An arginine projecting from a helix, with leucines beside it and an acidic loop nearby, marked the site studied here on an ASCH domain-containing protein. The binder was a nanobody of 118 residues. Nothing was measured at the bench: all structures and effects came from computational prediction.

Target sequence: MWPRIDGLRSLALGTPGELRARLNSLVLAGAKTATAGLTDEYAEEGEELEHVGERLALVDDHDAPVGVVEVTGVDVVRFAEVPWDFARSEGEGDRSIEEWRAGHAAYWARVGTPVTDDSQIVCVRFRLVSARG

Starting nanobody sequence: QVQLVESGGGLVQAGGSLRLSCAASRSIFHRAVVGWYRQAPGKQRELVADITIDVVTKYADSVKGRFTIARDNAKNTAYLQMNSLKPEDTAVYYCNAYDLFYGLFDLWGQGTQVTVSS

Structure prediction before any mutation:
């Protein structure tokens, strides 16, 4: 199960280090309002999907909160069917859905969780509620 | 095949200036963190400066106030303006371009010599 910080489920973006810090800064700047996960990871961790209205603690590498987000949407879709409006909301600089898919396929392969067209993607949309510090 | 095109460098007297350039294809540059590292004889390679796609910059303490990194996204080129050069800035300078988000690439230039004479 993912850590709870002040009673909130943690949101740990990307891999630790420079990537997480960069993704957190995009959320805190309002440029990133969505994140993609794998249903297999939720199942492995024994976690249910987020729900609309749920607040999550955005965390750094030490599980310290750097902000709070509120979930505004949750969808599960096939990897091949992730829509561009979701991909664009991730704020990660992709210029097309094809670029988003190629990048995420490479990312998930590198971290040991490769995907296929039929892989089930958890598409979480959110808004920033507060920045800590 | 050369994926980063470096230019600039050379010999300059202390107090002088040089400008380094690093160009890449649009497909690399549009998503890259671009930066320079330098390596002096007998020393480890160190970060000099880097710049993100959204123009957030980071500098080594030893160059702050003297060096400026910039990028021209229309020309797919990054620049390192090196002012008030000191003999201790003498090193081979390497351009680096990497994809932070997905890890699609981590590319290094061949390096250019910067020599600052006293």
């Amino acid at each position: 199960m993912w850590p709870r910080i002040d009673g909130l489920r943690s949101l740990a973006l990307g891999t630790p280090g420079e990537l997480r810090a960069r993704l957190n800064s995009l959320v805190l700047a309002g440029a990133k309002t969505a994140t993609a996960g794998l249903t297999d990871e939720y199942a492995e961790e024994g976690e249910e999907l987020e729900h609309v209205g749920e607040r999550l603690a955005l965390v750094d590498d030490h599980d310290a909160p750097v902000g709070v987000v509120e979930v505004t949407g949750v969808d599960v879709v096939r990897f091949a069917e992730v829509p561009w409006d979701f991909a664009r909301s991730e704020g990660e600089g992709d210029r097309s859905i094809e670029e988003w898919r190629a990048g995420h396929a490479a990312y998930w392969a590198r971290v040991g969780t490769p995907v296929t067209d039929d892989s089930q993607i958890v598409c979480v949309r959110f808004r920033l509620v507060s920045a800590r510090g | 095949q050369v994926q980063l095109v470096e230019s600039g460098g050379g010999l300059v007297q202390a107090g002088g200036s040089l400008r380094l350039s690093c160009a890449a294809s649009r497909s690399i540059f549009h998503r890259a963190v671009v930066g320079w590292y330098r390596q002096a004889p007998g020393k480890q390679r160190e970060l000099v400066a880097d710049i993100t796609i959204d123009v957030v910059t980071k500098y080594a303490d030893s160059v702050k106030g003297r060096f400026t990194i910039a990028r021209d996204n229309a020309k797919n080129t990054a620049y390192l303006q090196m002012n008030s050069l000191k003999p201790e800035d003498t090193a081979v300078y390497y351009c680096n371009a990497y994809d932070l988000f997905y890890g699609l690439f981590d590319l290094w230039g061949q390096g250019t010599q910067v020599t600052v004479s006293s």

Residues were numbered sequentially along each chain, without an antibody numbering scheme. The arginine, target R22, lay with E18, L19, L23 and L26 on one helix, while the loop carried E92, G93, D94 and R95, and a further helical stretch ran from E99 to R110. All mutations were in the nanobody, and each variant was compared with the template, the best design up to that point.

## Variant 1: Y102L

Y102 in CDR3 hydrogen-bonded to target D94 and H104 and packed against both, as well as G103. Replacing it with leucine was predicted to diminish binding greatly, and no reliable pose was found. The starting arrangement may have depended on the tyrosine's reach and hydroxyl, which leucine lacks.

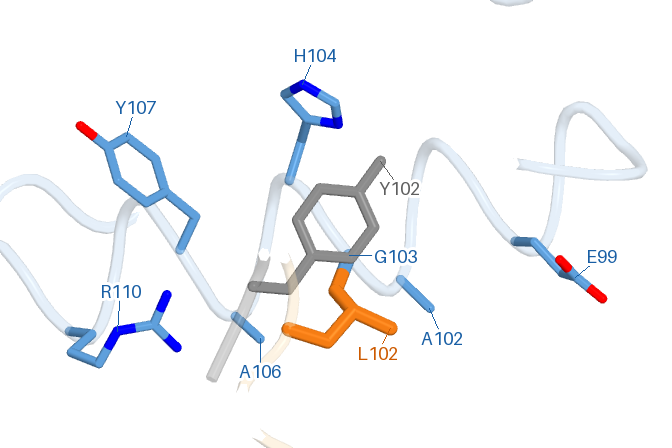
Y102L near target G103, H104, A106 and Y107, with the old side chain in gray, the new one in orange and target residues in blue. These views use one predicted model apiece and draw its polar contacts as dashes; the text goes by what most predictions agree on, which may be fewer bonds.

## Variant 2: T57A

T57 in CDR2 had no persistent contact with the target. The mutation was predicted to be harmless but brought no gain, and the template was retained. Alanine made no lasting contact either, so the position apparently mattered little in this pose.

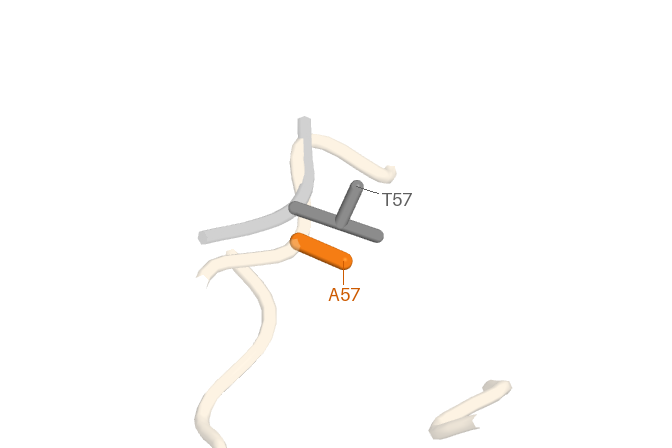
T57A, with no target residue near enough to be drawn.

## Variant 3: T52F/D54A

In CDR2, T52 only grazed target R22, whereas D54 lay against that arginine and formed a salt bridge with it. Predicted affinity was higher for the double mutant, which became the template.

F52 packed against target R22 and L26, and A54 brushed L26 and A31. The pose shifted: nanobody S27 gained a hydrogen bond to target R95, R31 met G93, and V33 met R22. Nanobody R26 left its unfavorable position near the like charge of R95, although R31 lost its salt bridge to target E99 and F101 its contact with R22. An aromatic ring spanning arginine and leucine plausibly outweighed the lost ion pairs, but the two mutations were not tested separately.

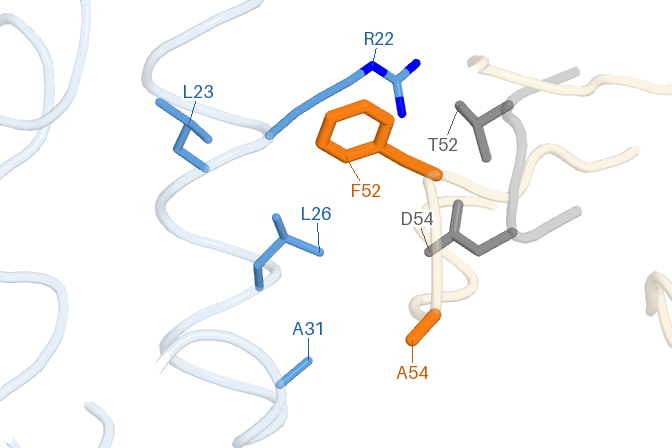
T52F/D54A beside target R22, L23, L26 and A31.

## Variant 4: H30Y/F52D

H30 in CDR1 hydrogen-bonded to target R95 and E99 and rested on R95, while F52 covered R22 and L26. The modelled interface deteriorated sharply.

Y30 packed against R95 and E99 but hydrogen-bonded only to E99. D52 formed a salt bridge with R22 and left L26. The contacts that S27, R31 and V33 had gained in variant 3 disappeared, and nanobody R26 again approached R95. New contacts from F101 to target L26 and from Y102 to D94 did not compensate. Charge pairing with R22 may have been a poor substitute for hydrophobic cover, though H30Y could also have contributed.

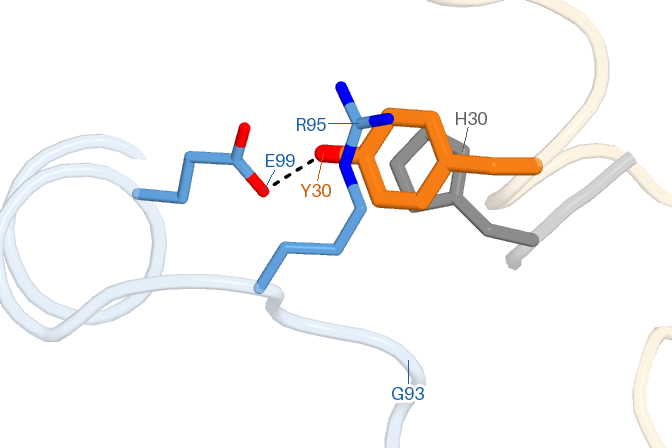
H30Y among target G93, R95 and E99.

## Variant 5: L100V

L100 in CDR3 lay against target E18, L19 and R22. The predicted effect of shortening it to valine was positive, and the mutation was carried forward. V100 kept E18 and L19 but no longer reached R22. A compact hydrophobic side chain may have fitted the helix better while leaving room around the arginine.

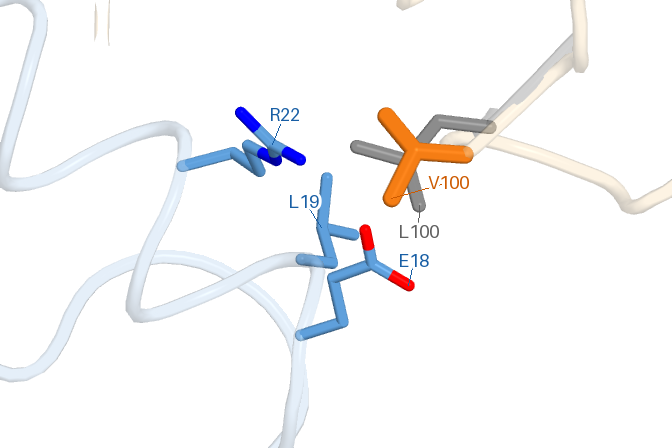
L100V facing target E18, L19 and R22.

## Variant 6: F52T/Y102S

F52 packed against target R22 and L26. Y102, in the shifted pose, lay along G103, A106 and Y107 and hydrogen-bonded to the G103 backbone. The pair of mutations was predicted to be very harmful, and the complex could not be modelled with confidence. Small polar side chains in place of both rings probably removed too much nonpolar surface, although the share of each was unresolved.

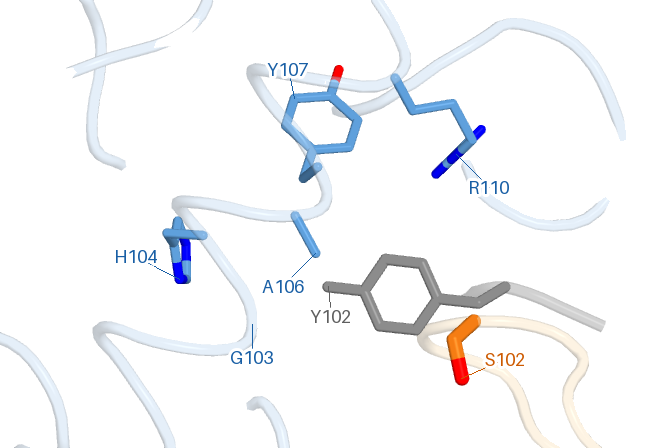
Y102S, laid onto the template's pose, near target G103, A106 and Y107.

## Variant 7: Y98L/Y102F

Y98 in CDR3 hydrogen-bonded to target E18 and R22 and packed against E18, while Y102 held its contacts with G103, A106 and Y107. Predicted affinity was essentially unchanged, so the template stayed.

L98 made only marginal contact with E18. F102 preserved the packing without the bond to the G103 backbone. Neither tyrosine hydroxyl therefore seemed essential in this pose, unless a gain at one position masked a loss at the other.

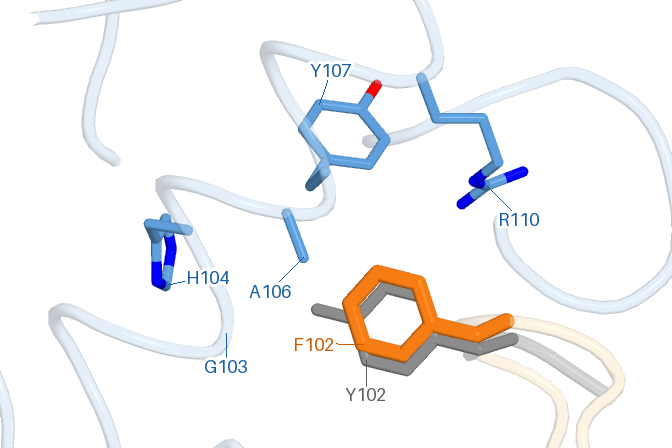
Y102F alongside target G103, A106 and Y107.

## Variant 8: I53V/Y98A

I53 in CDR2 bridged target L26 and the loop residues E92 and G93, and Y98 engaged E18 and R22. Here the predicted effect was negative.

V53 retained the loop contacts but lost L26, and A98 made no stable contact, although nanobody H30 gained packing against target E99. Since the previous variant had tolerated losing the Y98 hydrogen bonds, reduced bulk at one or both positions was the likelier cause.

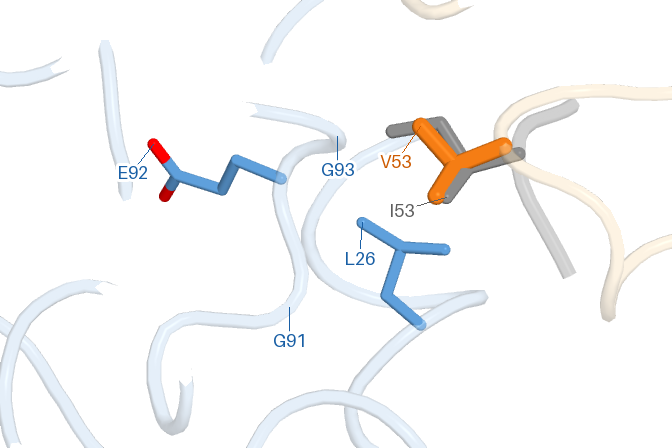
I53V between target L26 and the loop residues G91, E92 and G93.

## Variant 9: R31Q/V100H

R31 in CDR1 rested on target G93 and formed a salt bridge with D94, and V100 touched E18 and L19. Predicted affinity was much lower, with no dependable pose. Glutamine removed the positive charge facing the acidic loop, and histidine put a larger, polar ring next to L19. Either could have been responsible.

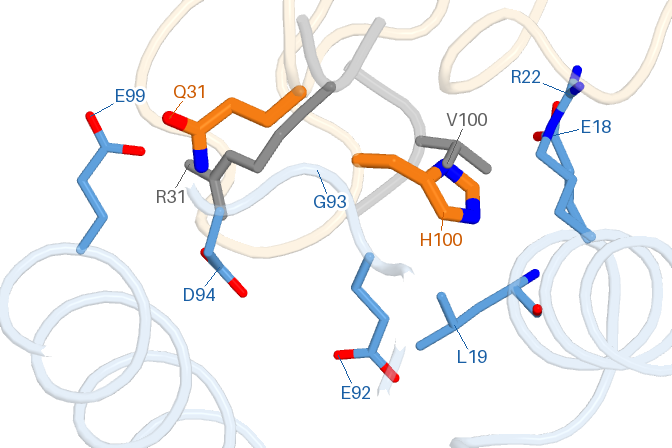
R31Q/V100H with target E18, L19, R22, E92, G93 and D94.

## Variant 10: Y102L

The mutation from variant 1 was repeated on a template carrying T52F/D54A/L100V, in which Y102 packed against target G103, A106 and Y107 and bonded to the G103 backbone. It was predicted to boost binding and was carried forward.

L102 packed against A106 and Y107 and made a backbone hydrogen bond with target R110. Nanobody H30, R31 and V56 gained packing with target E99, D94 and S25, respectively, while V55 lost L26 and T57 lost a hydrogen bond it had acquired to R22. The reversal from variant 1 probably reflected the changed pose. Position 102 no longer bonded to D94 and H104 and instead faced a largely nonpolar patch suited to leucine.

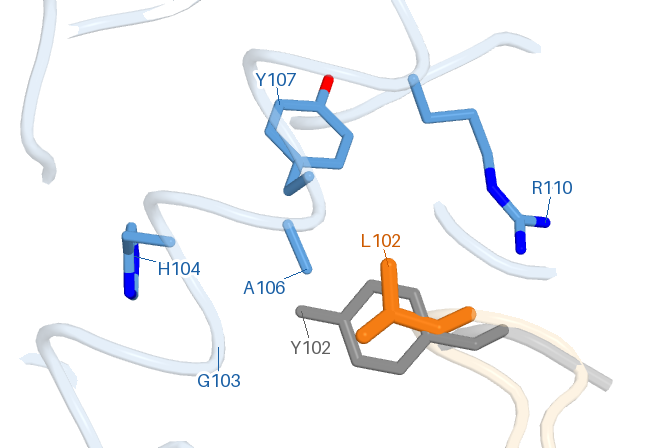
Y102L against target A106, Y107 and R110.

## Variant 11: R31T/V55L

R31 now hydrogen-bonded to the backbone of target E92, packed against G93 and D94, and kept its salt bridge with D94. V55 in CDR2 touched target A31. The predicted effect was strongly negative, and no convincing pose emerged. Threonine has neither the length nor the charge to reproduce the arginine's contacts, which was a plausible cause, but crowding by L55 could not be excluded.

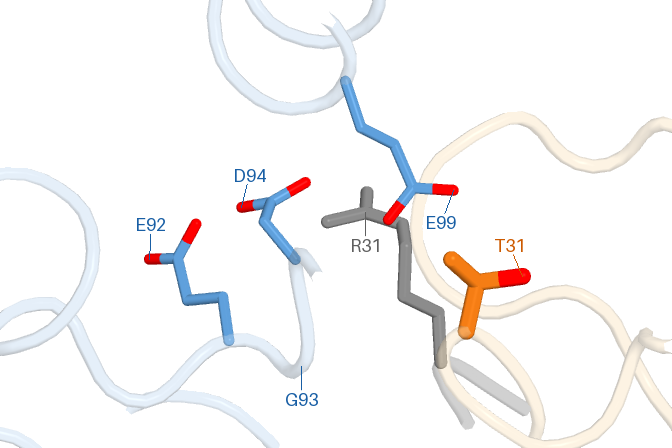
R31T, laid onto the template's pose, near target E92, G93, D94 and E99.

## Variant 12: F52I

F52 spanned target R22 and L26. With isoleucine in its place, the modelled interface deteriorated markedly. I52 touched R22 but not L26, and nanobody V100 lost its contact with target L19. This single mutation suggested that hydrophobicity alone was insufficient, and that the reach and flat face of the ring helped seat the nanobody on the helix.

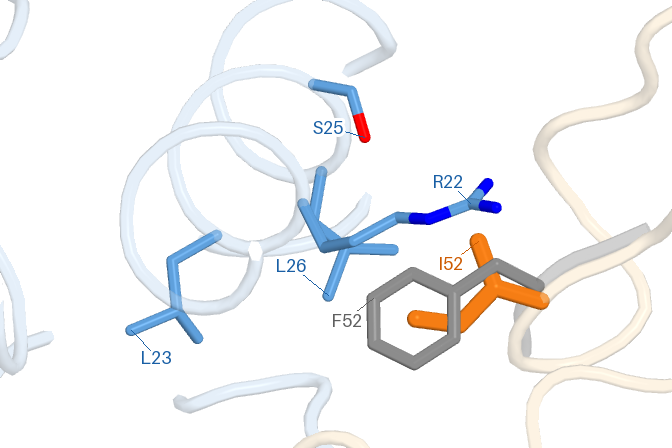
F52I next to target R22, L23, S25 and L26.

## Variant 13: H30D/D50G

H30 packed against and hydrogen-bonded to target R95 and E99, and D50 in CDR2 formed a salt bridge with R22. Together the mutations were predicted to diminish binding severely, leaving the pose undetermined. Aspartate at position 30 may have been repelled by E99, while glycine at position 50 removed a partner for R22 and may have loosened the nanobody's strand. These effects could not be separated.

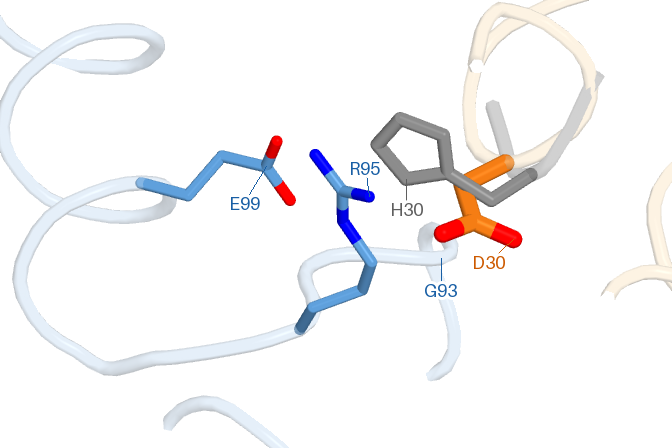
H30D, laid onto the template's pose, near target G93, R95 and E99.

## Variant 14: H30Q

H30, with its packing and hydrogen bonds to target R95 and E99, was next mutated alone. The predicted effect was neutral, and the template was kept. Q30 still lay against R95 but lost the hydrogen bonds and the E99 contact. Those interactions apparently added little, perhaps because water competes well for exposed polar groups.

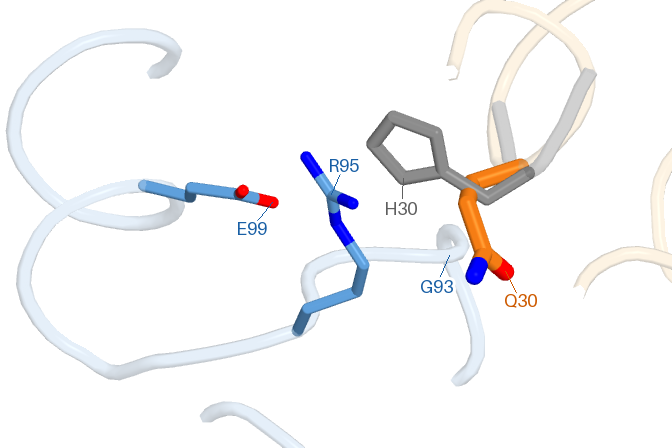
H30Q beside target G93, R95 and E99.

## Variant 15: V100Y

V100 sat against target E18 and L19. Tyrosine at this position was predicted to be highly harmful. Y100 packed against L19 and R22 and lost E18. Nanobody F101 gained contacts with target G103 and Y107, and both F101 and I53 lost target E92. The large ring probably displaced its neighbors from the loop, consistent with the earlier preference for valine over leucine.

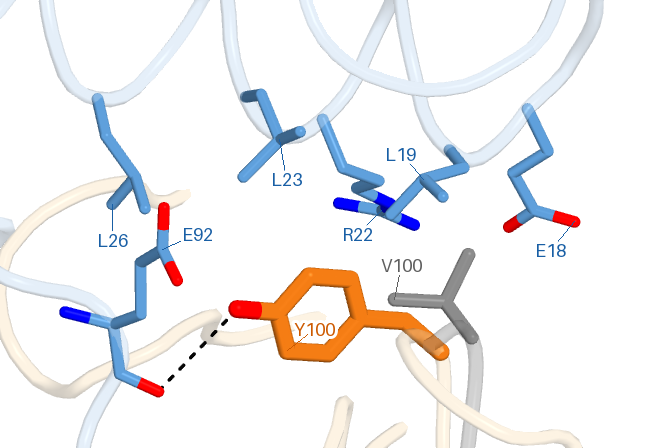
V100Y among target E18, L19, R22, L26 and E92.

## Variant 16: R31M/F52L

R31 engaged target E92, G93 and D94, and F52 covered R22 and L26. Predicted affinity was far lower, and no trustworthy pose was obtained. Methionine kept much of the arginine's length without its charge, and leucine was hydrophobic without being aromatic. Both losses may have mattered, although the F52I result suggested that removing the ring could have sufficed.

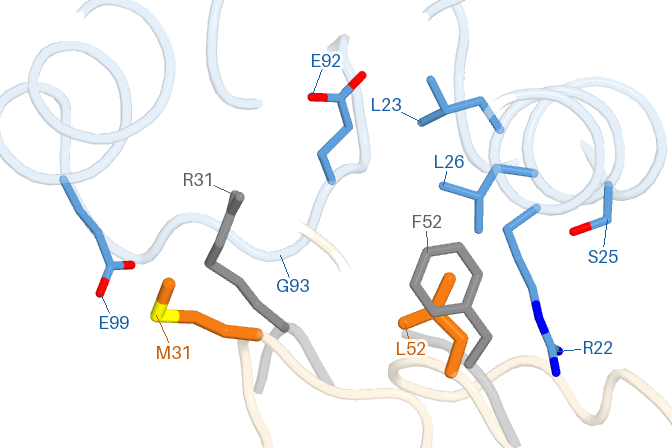
R31M/F52L, laid onto the template's pose, near target R22, L26, E92 and G93.

## Final design and requirements of the site

The best design was variant 10, which carried T52F/D54A/L100V/Y102L. Its interface was modelled with confidence, and its predicted affinity was much higher than that of the starting nanobody.

Final nanobody sequence: QVQLVESGGGLVQAGGSLRLSCAASRSIFHRAVVGWYRQAPGKQRELVADIFIAVVTKYADSVKGRFTIARDNAKNTAYLQMNSLKPEDTAVYYCNAYDVFLGLFDLWGQGTQVTVSS

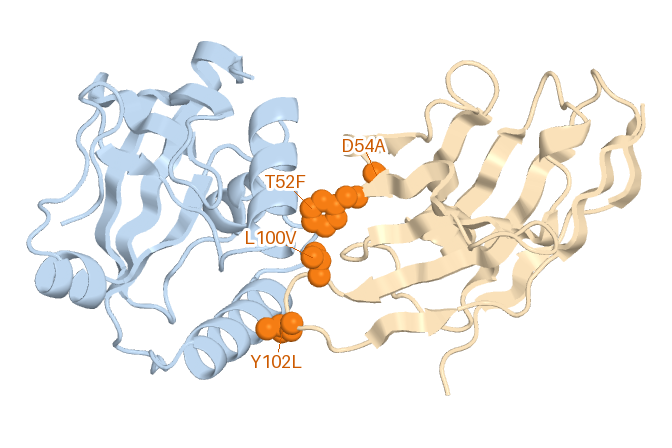
The whole final complex, with the target in pale blue, the nanobody in pale orange and side chains that differ from the start as orange spheres.

The predictions favored close-fitting nonpolar cover of the helix bearing target R22. This meant phenylalanine at nanobody position 52 across R22 and L26, and a small hydrophobic residue at position 100 against E18 and L19. I53 and F101 linked that helix to target E92. At position 102, leucine was preferred against target A106 and Y107, but only after the pose had shifted.

Among charged residues, the predictions favored keeping nanobody R31 against target D94 and the E92 backbone, and D50 opposite R22. Every variant replacing either one fared much worse, though always with a second mutation present. The hydrogen bonds from H30 and Y98 appeared more dispensable.

The changes to avoid, on these predictions, were loss of the ring at position 52 even in exchange for a salt bridge, a bulky ring at position 100, and shortening positions 53 and 98 together.